Biochemist: What is the target, and where does the nanobody sit?

Structural biologist: It is a DUF5615 family PIN-like protein from Argonema. The nanobody's CDR3 loop pairs with a target strand and reaches the neighboring helices. All structures and binding changes here are computed, not measured.

Biochemist: The target sequence is: MKLLLDECIDRKLAKEFVGYEVKTVSQMGWAGTKNGQLLALAAAEFDIFITVDRNLSFQQNLPEFDIAVIVLQASSNRLADLTPLIPKVLGALPTAINGQAIVIGK

The starting nanobody, numbered sequentially, is: EVQLVESGGGLVQPGGSLRLSCTASGMTGSINAMGWYRQAPGNQRELAATIYSSGRTFYADSVKGRFTISRDKNTVYLQMNSLKPEDTAVYYCHLLERIGRGWVRFYWGQGTQVTVSS

This is the structural model for those sequences.
Amino acid sequence: MKLLLDECIDRKLAKEFVGYEVKTVSQMGWAGTKNGQLLALAAAEFDIFITVDRNLSFQQNLPEFDIAVIVLQASSNRLADLTPLIPKVLGALPTAINGQAIVIGK
Amino acid sequence: EVQLVESGGGLVQPGGSLRLSCTASGMTGSINAMGWYRQAPGNQRELAATIYSSGRTFYADSVKGRFTISRDKNTVYLQMNSLKPEDTAVYYCHLLERIGRGWVRFYWGQGTQVTVSS
């Protein structure tokens, strides 16, 4: 299972996904790519896209993509605020379905 | 605010049975799925069973044939038969609340302890 972390997520968060292949948008050279184009690129190579962006464009287009989305809903994008959500993210990965977004909050 | 209230945990001997229940309240959307995670001491919390609104079920390999999940409205049940010491864990109720087309929100309850010991 291959995970893609959105550009805005601190890359240190990748260490929390032991046993998964994890890349960031920046590591793939996809920084600045618009959301619809990013999801199309990601769907070709990844199983899960992890983001903090609750943008409605994702909501409108998700059923058309062969990738599952996890949306982190925290008070900020700082590592200290995202790290507490990791247990729920790890629990949600087995339930992830292509074209579905799972919102994970505190 | 969504609340998940588990009950039915306890101490049982190997080969025994327990029935867990969990009631969800405070949702604004419909139920996409309910289920159970479990966490043994020193382990990560893991999915044990899920029932979807369609009626489709999922079971972890470690519980297949021994556990049965069912749902009646906002209450999910886990019938646990032929219990083994390896089933000792805190069992957490789980909810996926539908909040939009293709969008769900993930919840866990506070957990109920199941102890299987001889």

What do the nanobody replacements E97S and V104P do?

Structural biologist: Glu97 has no steady contact, while Val104 touches target Gln100 and Ile102 and makes backbone hydrogen bonds with target Ala101 and Val103. Computed binding goes down sharply, with no reliable pose. Proline lacks an amide hydrogen, so it probably disrupts the strand pairing.

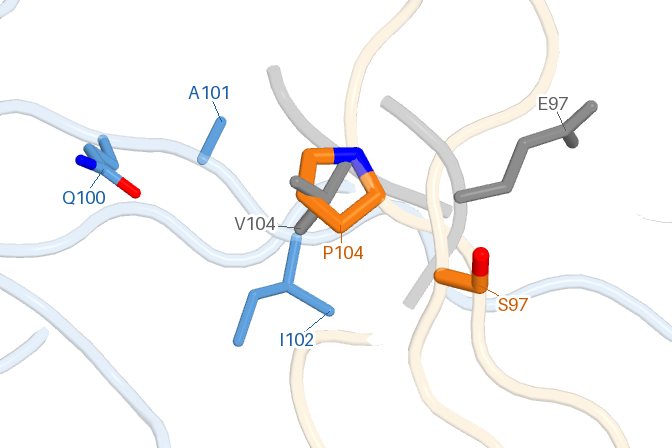
V104P and E97S near target Gln100, Ala101 and Ile102, with old side chains gray, new ones orange and target residues blue. Throughout, dashed lines are the polar contacts of just the one model drawn; some don't hold up in repeat predictions, and the text doesn't count them.

Biochemist: What about G102L, V104T, R105K and F106N?

Structural biologist: Like Val104, Gly102 and Phe106 pair with the target strand. Arg105 hydrogen-bonds to target Gln73, and Phe106 rests against target Lys88, Gly91, Ala92, Ile102 and Ile104. The design is predicted to destabilize the complex greatly. Its placement is uncertain, but polar asparagine seems ill suited to that largely nonpolar patch.

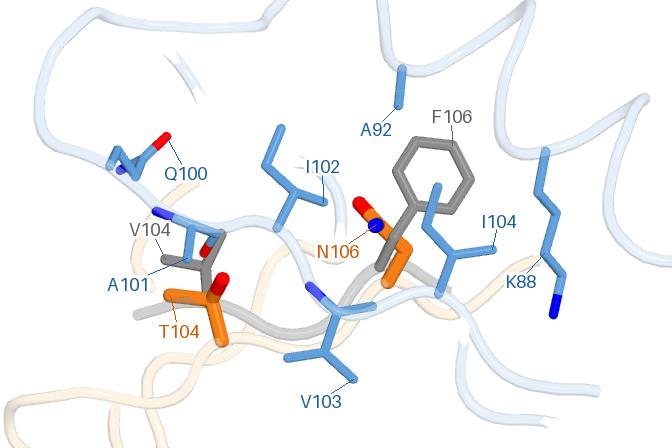
F106N and V104T, overlaid on the earlier pose, near target Ala92 and Ile102.

Biochemist: And N32A with F106Y?

Structural biologist: Asn32, in CDR1, grazes target Gln100, and Phe106 lies between helix and strand. Computed binding goes far down, and no convincing pose emerges. Tyrosine's hydroxyl may be hard to accommodate.

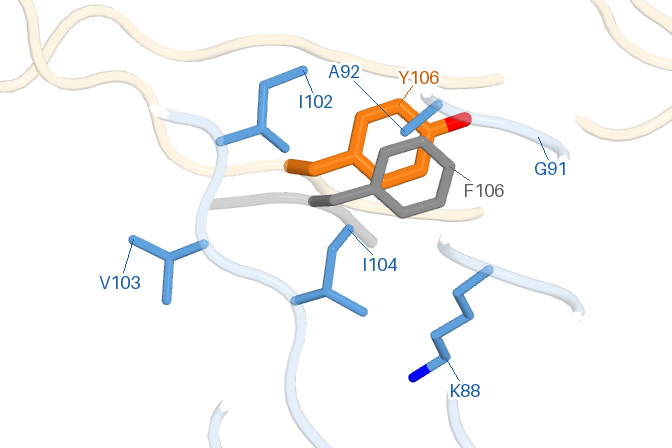
F106Y near target Lys88, Gly91 and Ala92.

Biochemist: How do N32Y, Y52K, G102L and F106M fare?

Structural biologist: Tyr52, in CDR2, brushes target Thr95, and the other three meet the strand. Strong destabilization is predicted, without a dependable pose. Flexible methionine may substitute poorly for a flat ring.

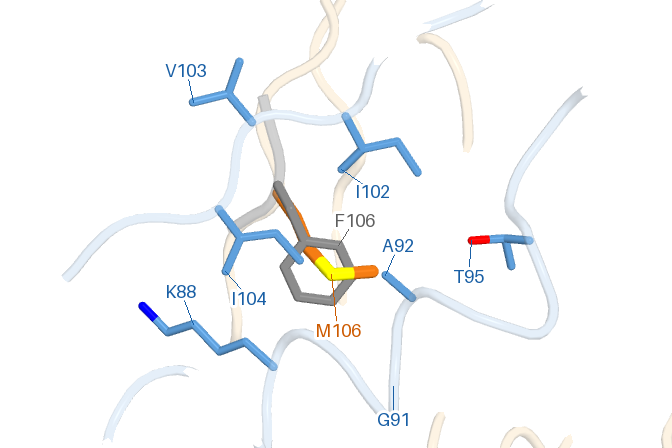
F106M near target Ala92, Thr95 and Ile102.

Biochemist: What happens with T57I and W103I?

Structural biologist: Thr57, in CDR2, has no steady contact; Trp103 spreads over target Phe58, Gln59, Leu62, Val71, Ala101 and Val103. Computed binding goes up, making this the running best, with both replacements carried forward. Ile103 settles against target Ser57 and Phe58, while Ile57 finds no partner. The compact side chain may fit better beside that helix, though neither replacement is tested alone.

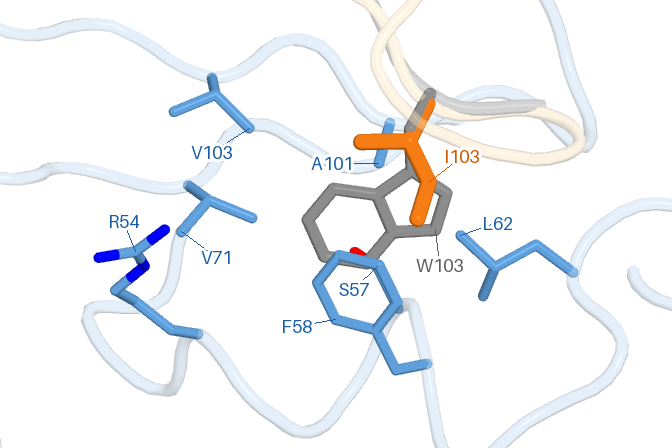
W103I near target Ser57, Phe58 and Leu62.

Biochemist: From there, what about G102A, I103L, V104A and R105Y?

Structural biologist: Gly102 and Val104 pair with the strand, Ile103 meets the helix, and Arg105 lies on target Val103. Computed binding goes down. Ala102 gains target Pro63, but Leu103 leaves the helix, and Ala104 loses target Ile102, which nanobody Leu96 now touches. Those losses may outweigh the gains.

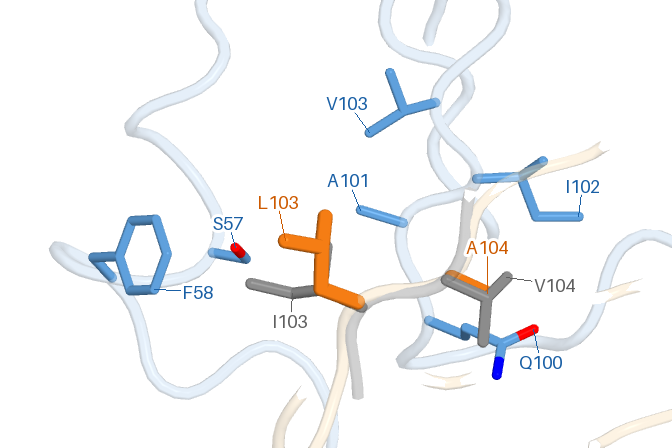
V104A and I103L near target Phe58 and Ile102.

Biochemist: And S30N, I103W, V104I and R105E?

Structural biologist: Ser30 has no lasting contact, Ile103 touches the helix, and Val104 and Arg105 line the strand. This is predicted to destabilize the complex severely. Trp103 reaches target Arg54 and Val71 but misses Phe58. Glu105 only skims target Val103, and nanobody Phe106 loses its backbone bond to that residue, suggesting disturbed pairing.

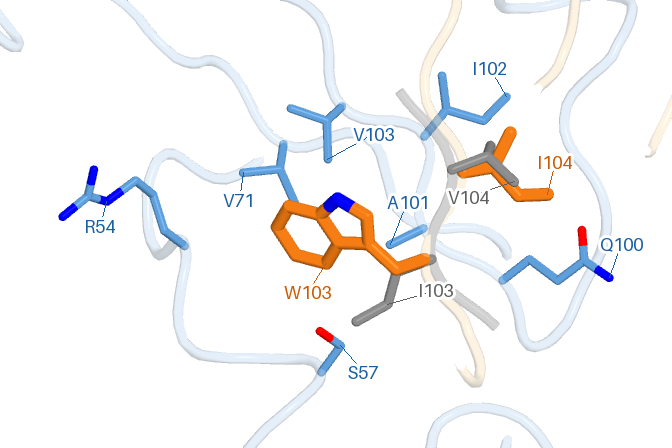
I103W and V104I near target Arg54, Val71 and Ile102.

Biochemist: What do Y52R and R105Y give?

Structural biologist: In the running best, Tyr52 has no steady partner and Arg105 touches target Val103. Computed binding goes down. Arg52 stays unengaged, Tyr105 keeps the old contact, and nanobody Arg101 gains a hydrogen bond to target Phe58's backbone. These contacts don't explain the decline.

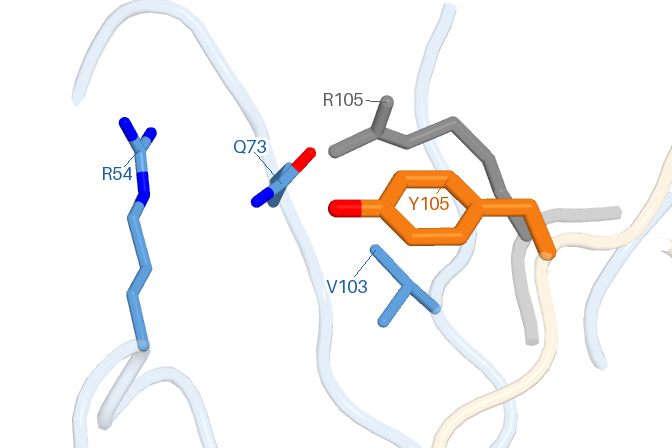
R105Y near target Arg54, Gln73 and Val103.

Biochemist: How about I99L, I103L, V104I and R105F?

Structural biologist: Ile99 grazes target Phe58 and Val103, Ile103 meets the helix, and the other two follow the strand. Computed binding goes down steeply. Ile104 and Phe105 preserve the strand contacts, but Leu99 disengages and Leu103 touches only target Val103. Leucine's different branching may cost it the helix.

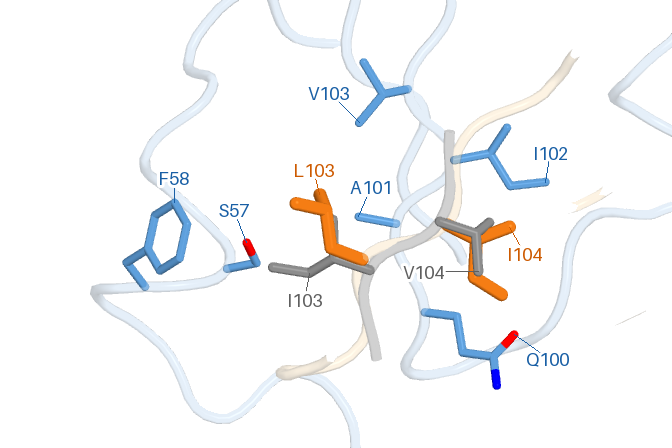
V104I and I103L near target Ser57, Phe58 and Val103.

Biochemist: And N32G, I103V, R105L and F106Y?

Structural biologist: Asn32 and Arg105 touch the strand, Ile103 the helix, and Phe106 target Lys88 and Ala92. The prediction is a large destabilization. With no trustworthy pose, the cause is unclear, though tyrosine at nanobody position 106 is again a suspect.

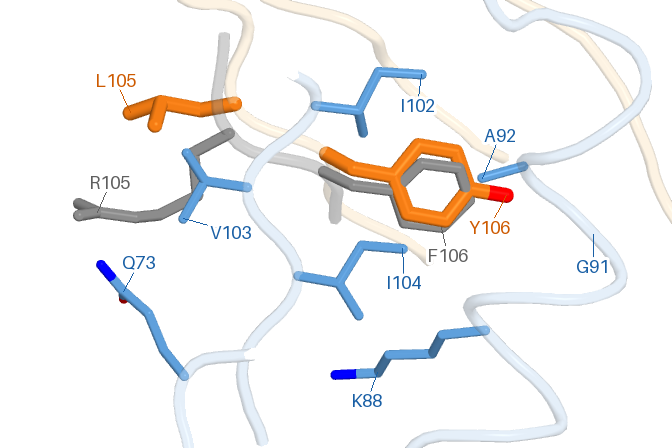
F106Y and R105L near target Gln73, Lys88 and Ala92.

Biochemist: What follows from N32Q, I99L, V104G and F106V?

Structural biologist: Asn32 and Ile99 make glancing contacts, while Val104 and Phe106 pair with the strand. Computed binding goes down heavily, and the pose is unresolved. Shrinking both strand residues probably removes useful nonpolar surface, and glycine may loosen the backbone.

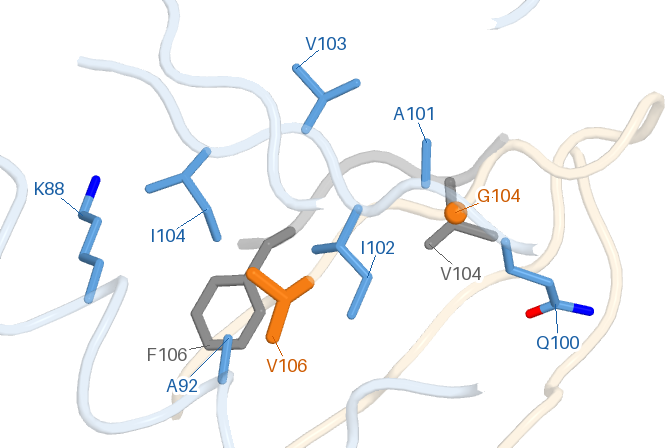
F106V and V104G near target Ala92, Gln100 and Ile102.

Biochemist: What about G102N, V104L, R105G and F106W?

Structural biologist: All four original residues run along the target strand. The design is predicted to destabilize the complex greatly and cannot be placed reliably. Tryptophan may be too bulky, or glycine too flexible.

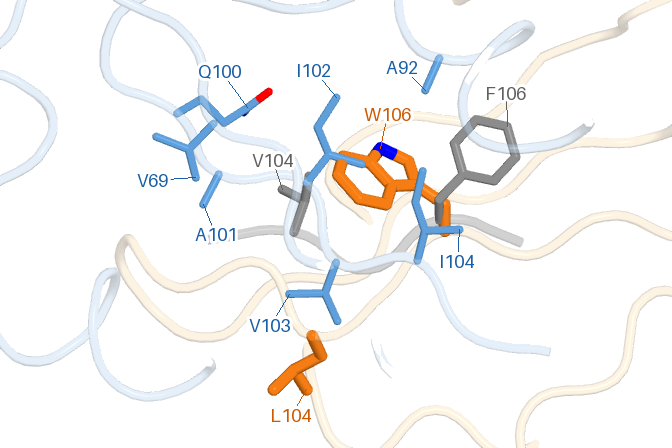
F106W and V104L, overlaid on the earlier pose, near target Ala92 and Ile102.

Biochemist: And I103V with F106Y?

Structural biologist: Ile103 touches target Ser57 and Phe58; Phe106 touches target Lys88 and Ala92. Computed binding goes far down. The new valine trades the helix for target Ala101. Tyr106 hydrogen-bonds to target Gly91's backbone, while nanobody framework residue Tyr37 loses its own bond there. Despite added contacts elsewhere, the hydroxyl may mainly displace an existing partner.

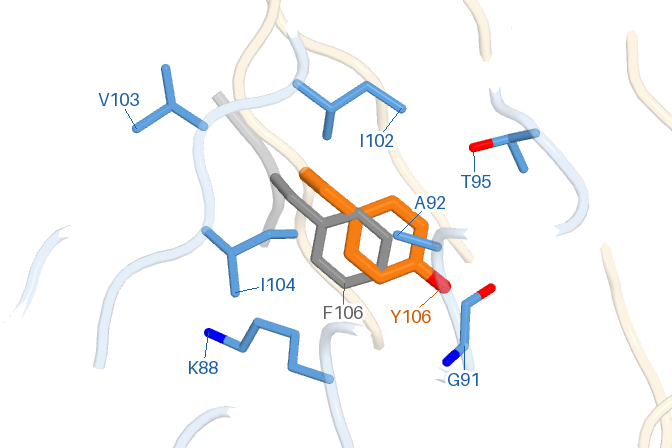
F106Y near target Gly91, Ala92 and Ile104.

Biochemist: How do N32Y, G102R, V104S and F106S turn out?

Structural biologist: Asn32 brushes target Gln100, and the others bond to the strand's backbone. Severe destabilization is predicted, with no credible pose. Two small polar serines probably leave the target's nonpolar surface poorly covered.

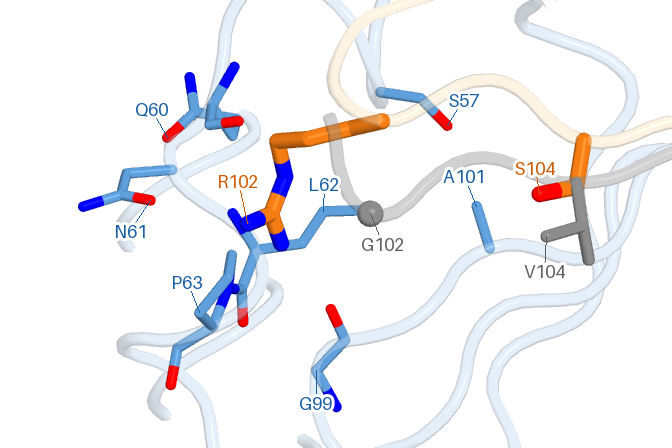
V104S and G102R, overlaid on the earlier pose, near target Pro63 and Ala101.

Biochemist: What of N32Q, I99S, I103L and V104S?

Structural biologist: Asn32 and Ile99 touch lightly, Ile103 meets the helix, and Val104 covers target Gln100 and Ile102. Computed binding goes down sharply. Gln32 hydrogen-bonds to target Gln100, but Ser99 disengages, Leu103 misses target Phe58, and Ser104 keeps only its backbone bonds. Pairing without side-chain packing appears insufficient.

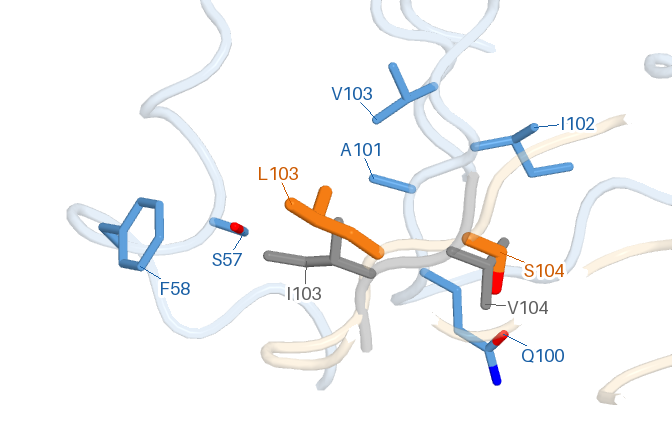
V104S and I103L near target Phe58, Gln100 and Ile102.

Biochemist: And V104F with R105F?

Structural biologist: Val104 sits on target Gln100 and Ile102, and Arg105 on target Val103. Computed binding is essentially unchanged, so the running best stays. Phe104 loses target Ile102, while Phe105 adds target Gln73 and Gly105, possibly offsetting that loss.

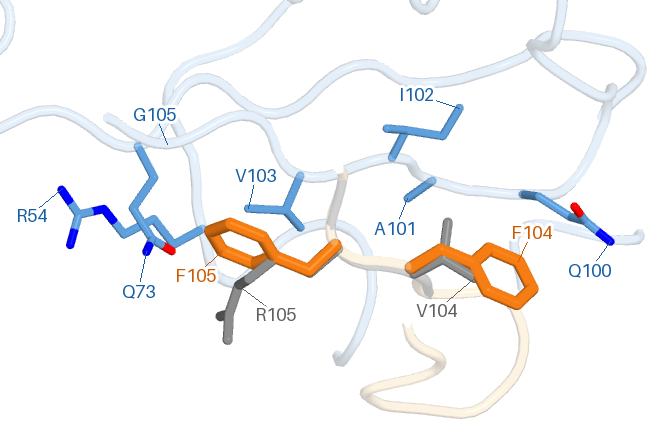
V104F and R105F near target Gln73, Gln100 and Val103.

Biochemist: What about Y52R, R56S, G102N and R105Y?

Structural biologist: Tyr52 and Arg56 lack steady contacts, Gly102 bonds to target Ala101, and Arg105 touches target Val103. This design is predicted to stabilize the complex and becomes the running best. Arg52 hydrogen-bonds to target Thr95's backbone and lies against target Ile97. Asn102 keeps the backbone bond and adds target Pro63, Tyr105 retains target Val103, and Ser56 stays free. Since Y52R and R105Y lower computed binding as a pair, R56S, G102N or both likely make the difference.

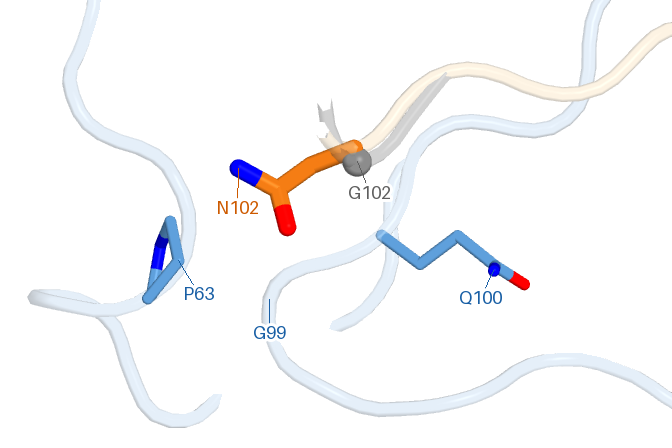
G102N near target Pro63, Gly99 and Gln100.

Biochemist: Which design is best overall?

Structural biologist: That one, with Y52R, R56S, T57I, G102N, W103I and R105Y. Its computed binding is far above the start's, and its interface is confidently predicted. Its sequence is: EVQLVESGGGLVQPGGSLRLSCTASGMTGSINAMGWYRQAPGNQRELAATIRSSGSIFYADSVKGRFTISRDKNTVYLQMNSLKPEDTAVYYCHLLERIGRNIVYFYWGQGTQVTVSS

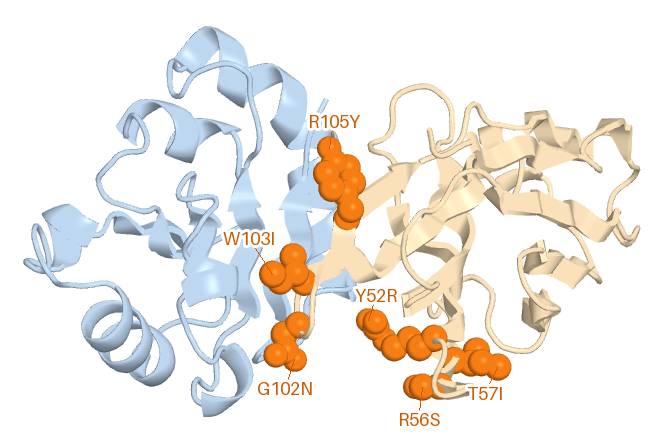
The whole final complex, with the target pale blue, the nanobody pale orange and side chains differing from the start as orange spheres.

Biochemist: So what does this target want from a binder?

Structural biologist: The predictions favor a CDR3 whose positions 102, 104 and 106 pair with the backbone of target Ala101 and Val103. They favor phenylalanine at nanobody position 106, isoleucine at 103 against target Ser57 and Phe58, and a nonpolar side chain such as valine at 104. Position 105 accepts arginine or, in some combinations, an aromatic ring. Nanobody Arg52 and Asn102 extend the interface, while framework Tyr37 and Trp108 hold the helix bearing target Lys88 and Gly91.

They disfavor proline, glycine or small polar residues at nanobody position 104, and leucine, valine or tryptophan at 103. Every design replacing Phe106 loses much computed binding, even with tyrosine. Because the replacements always come in groups, each of these preferences remains an inference.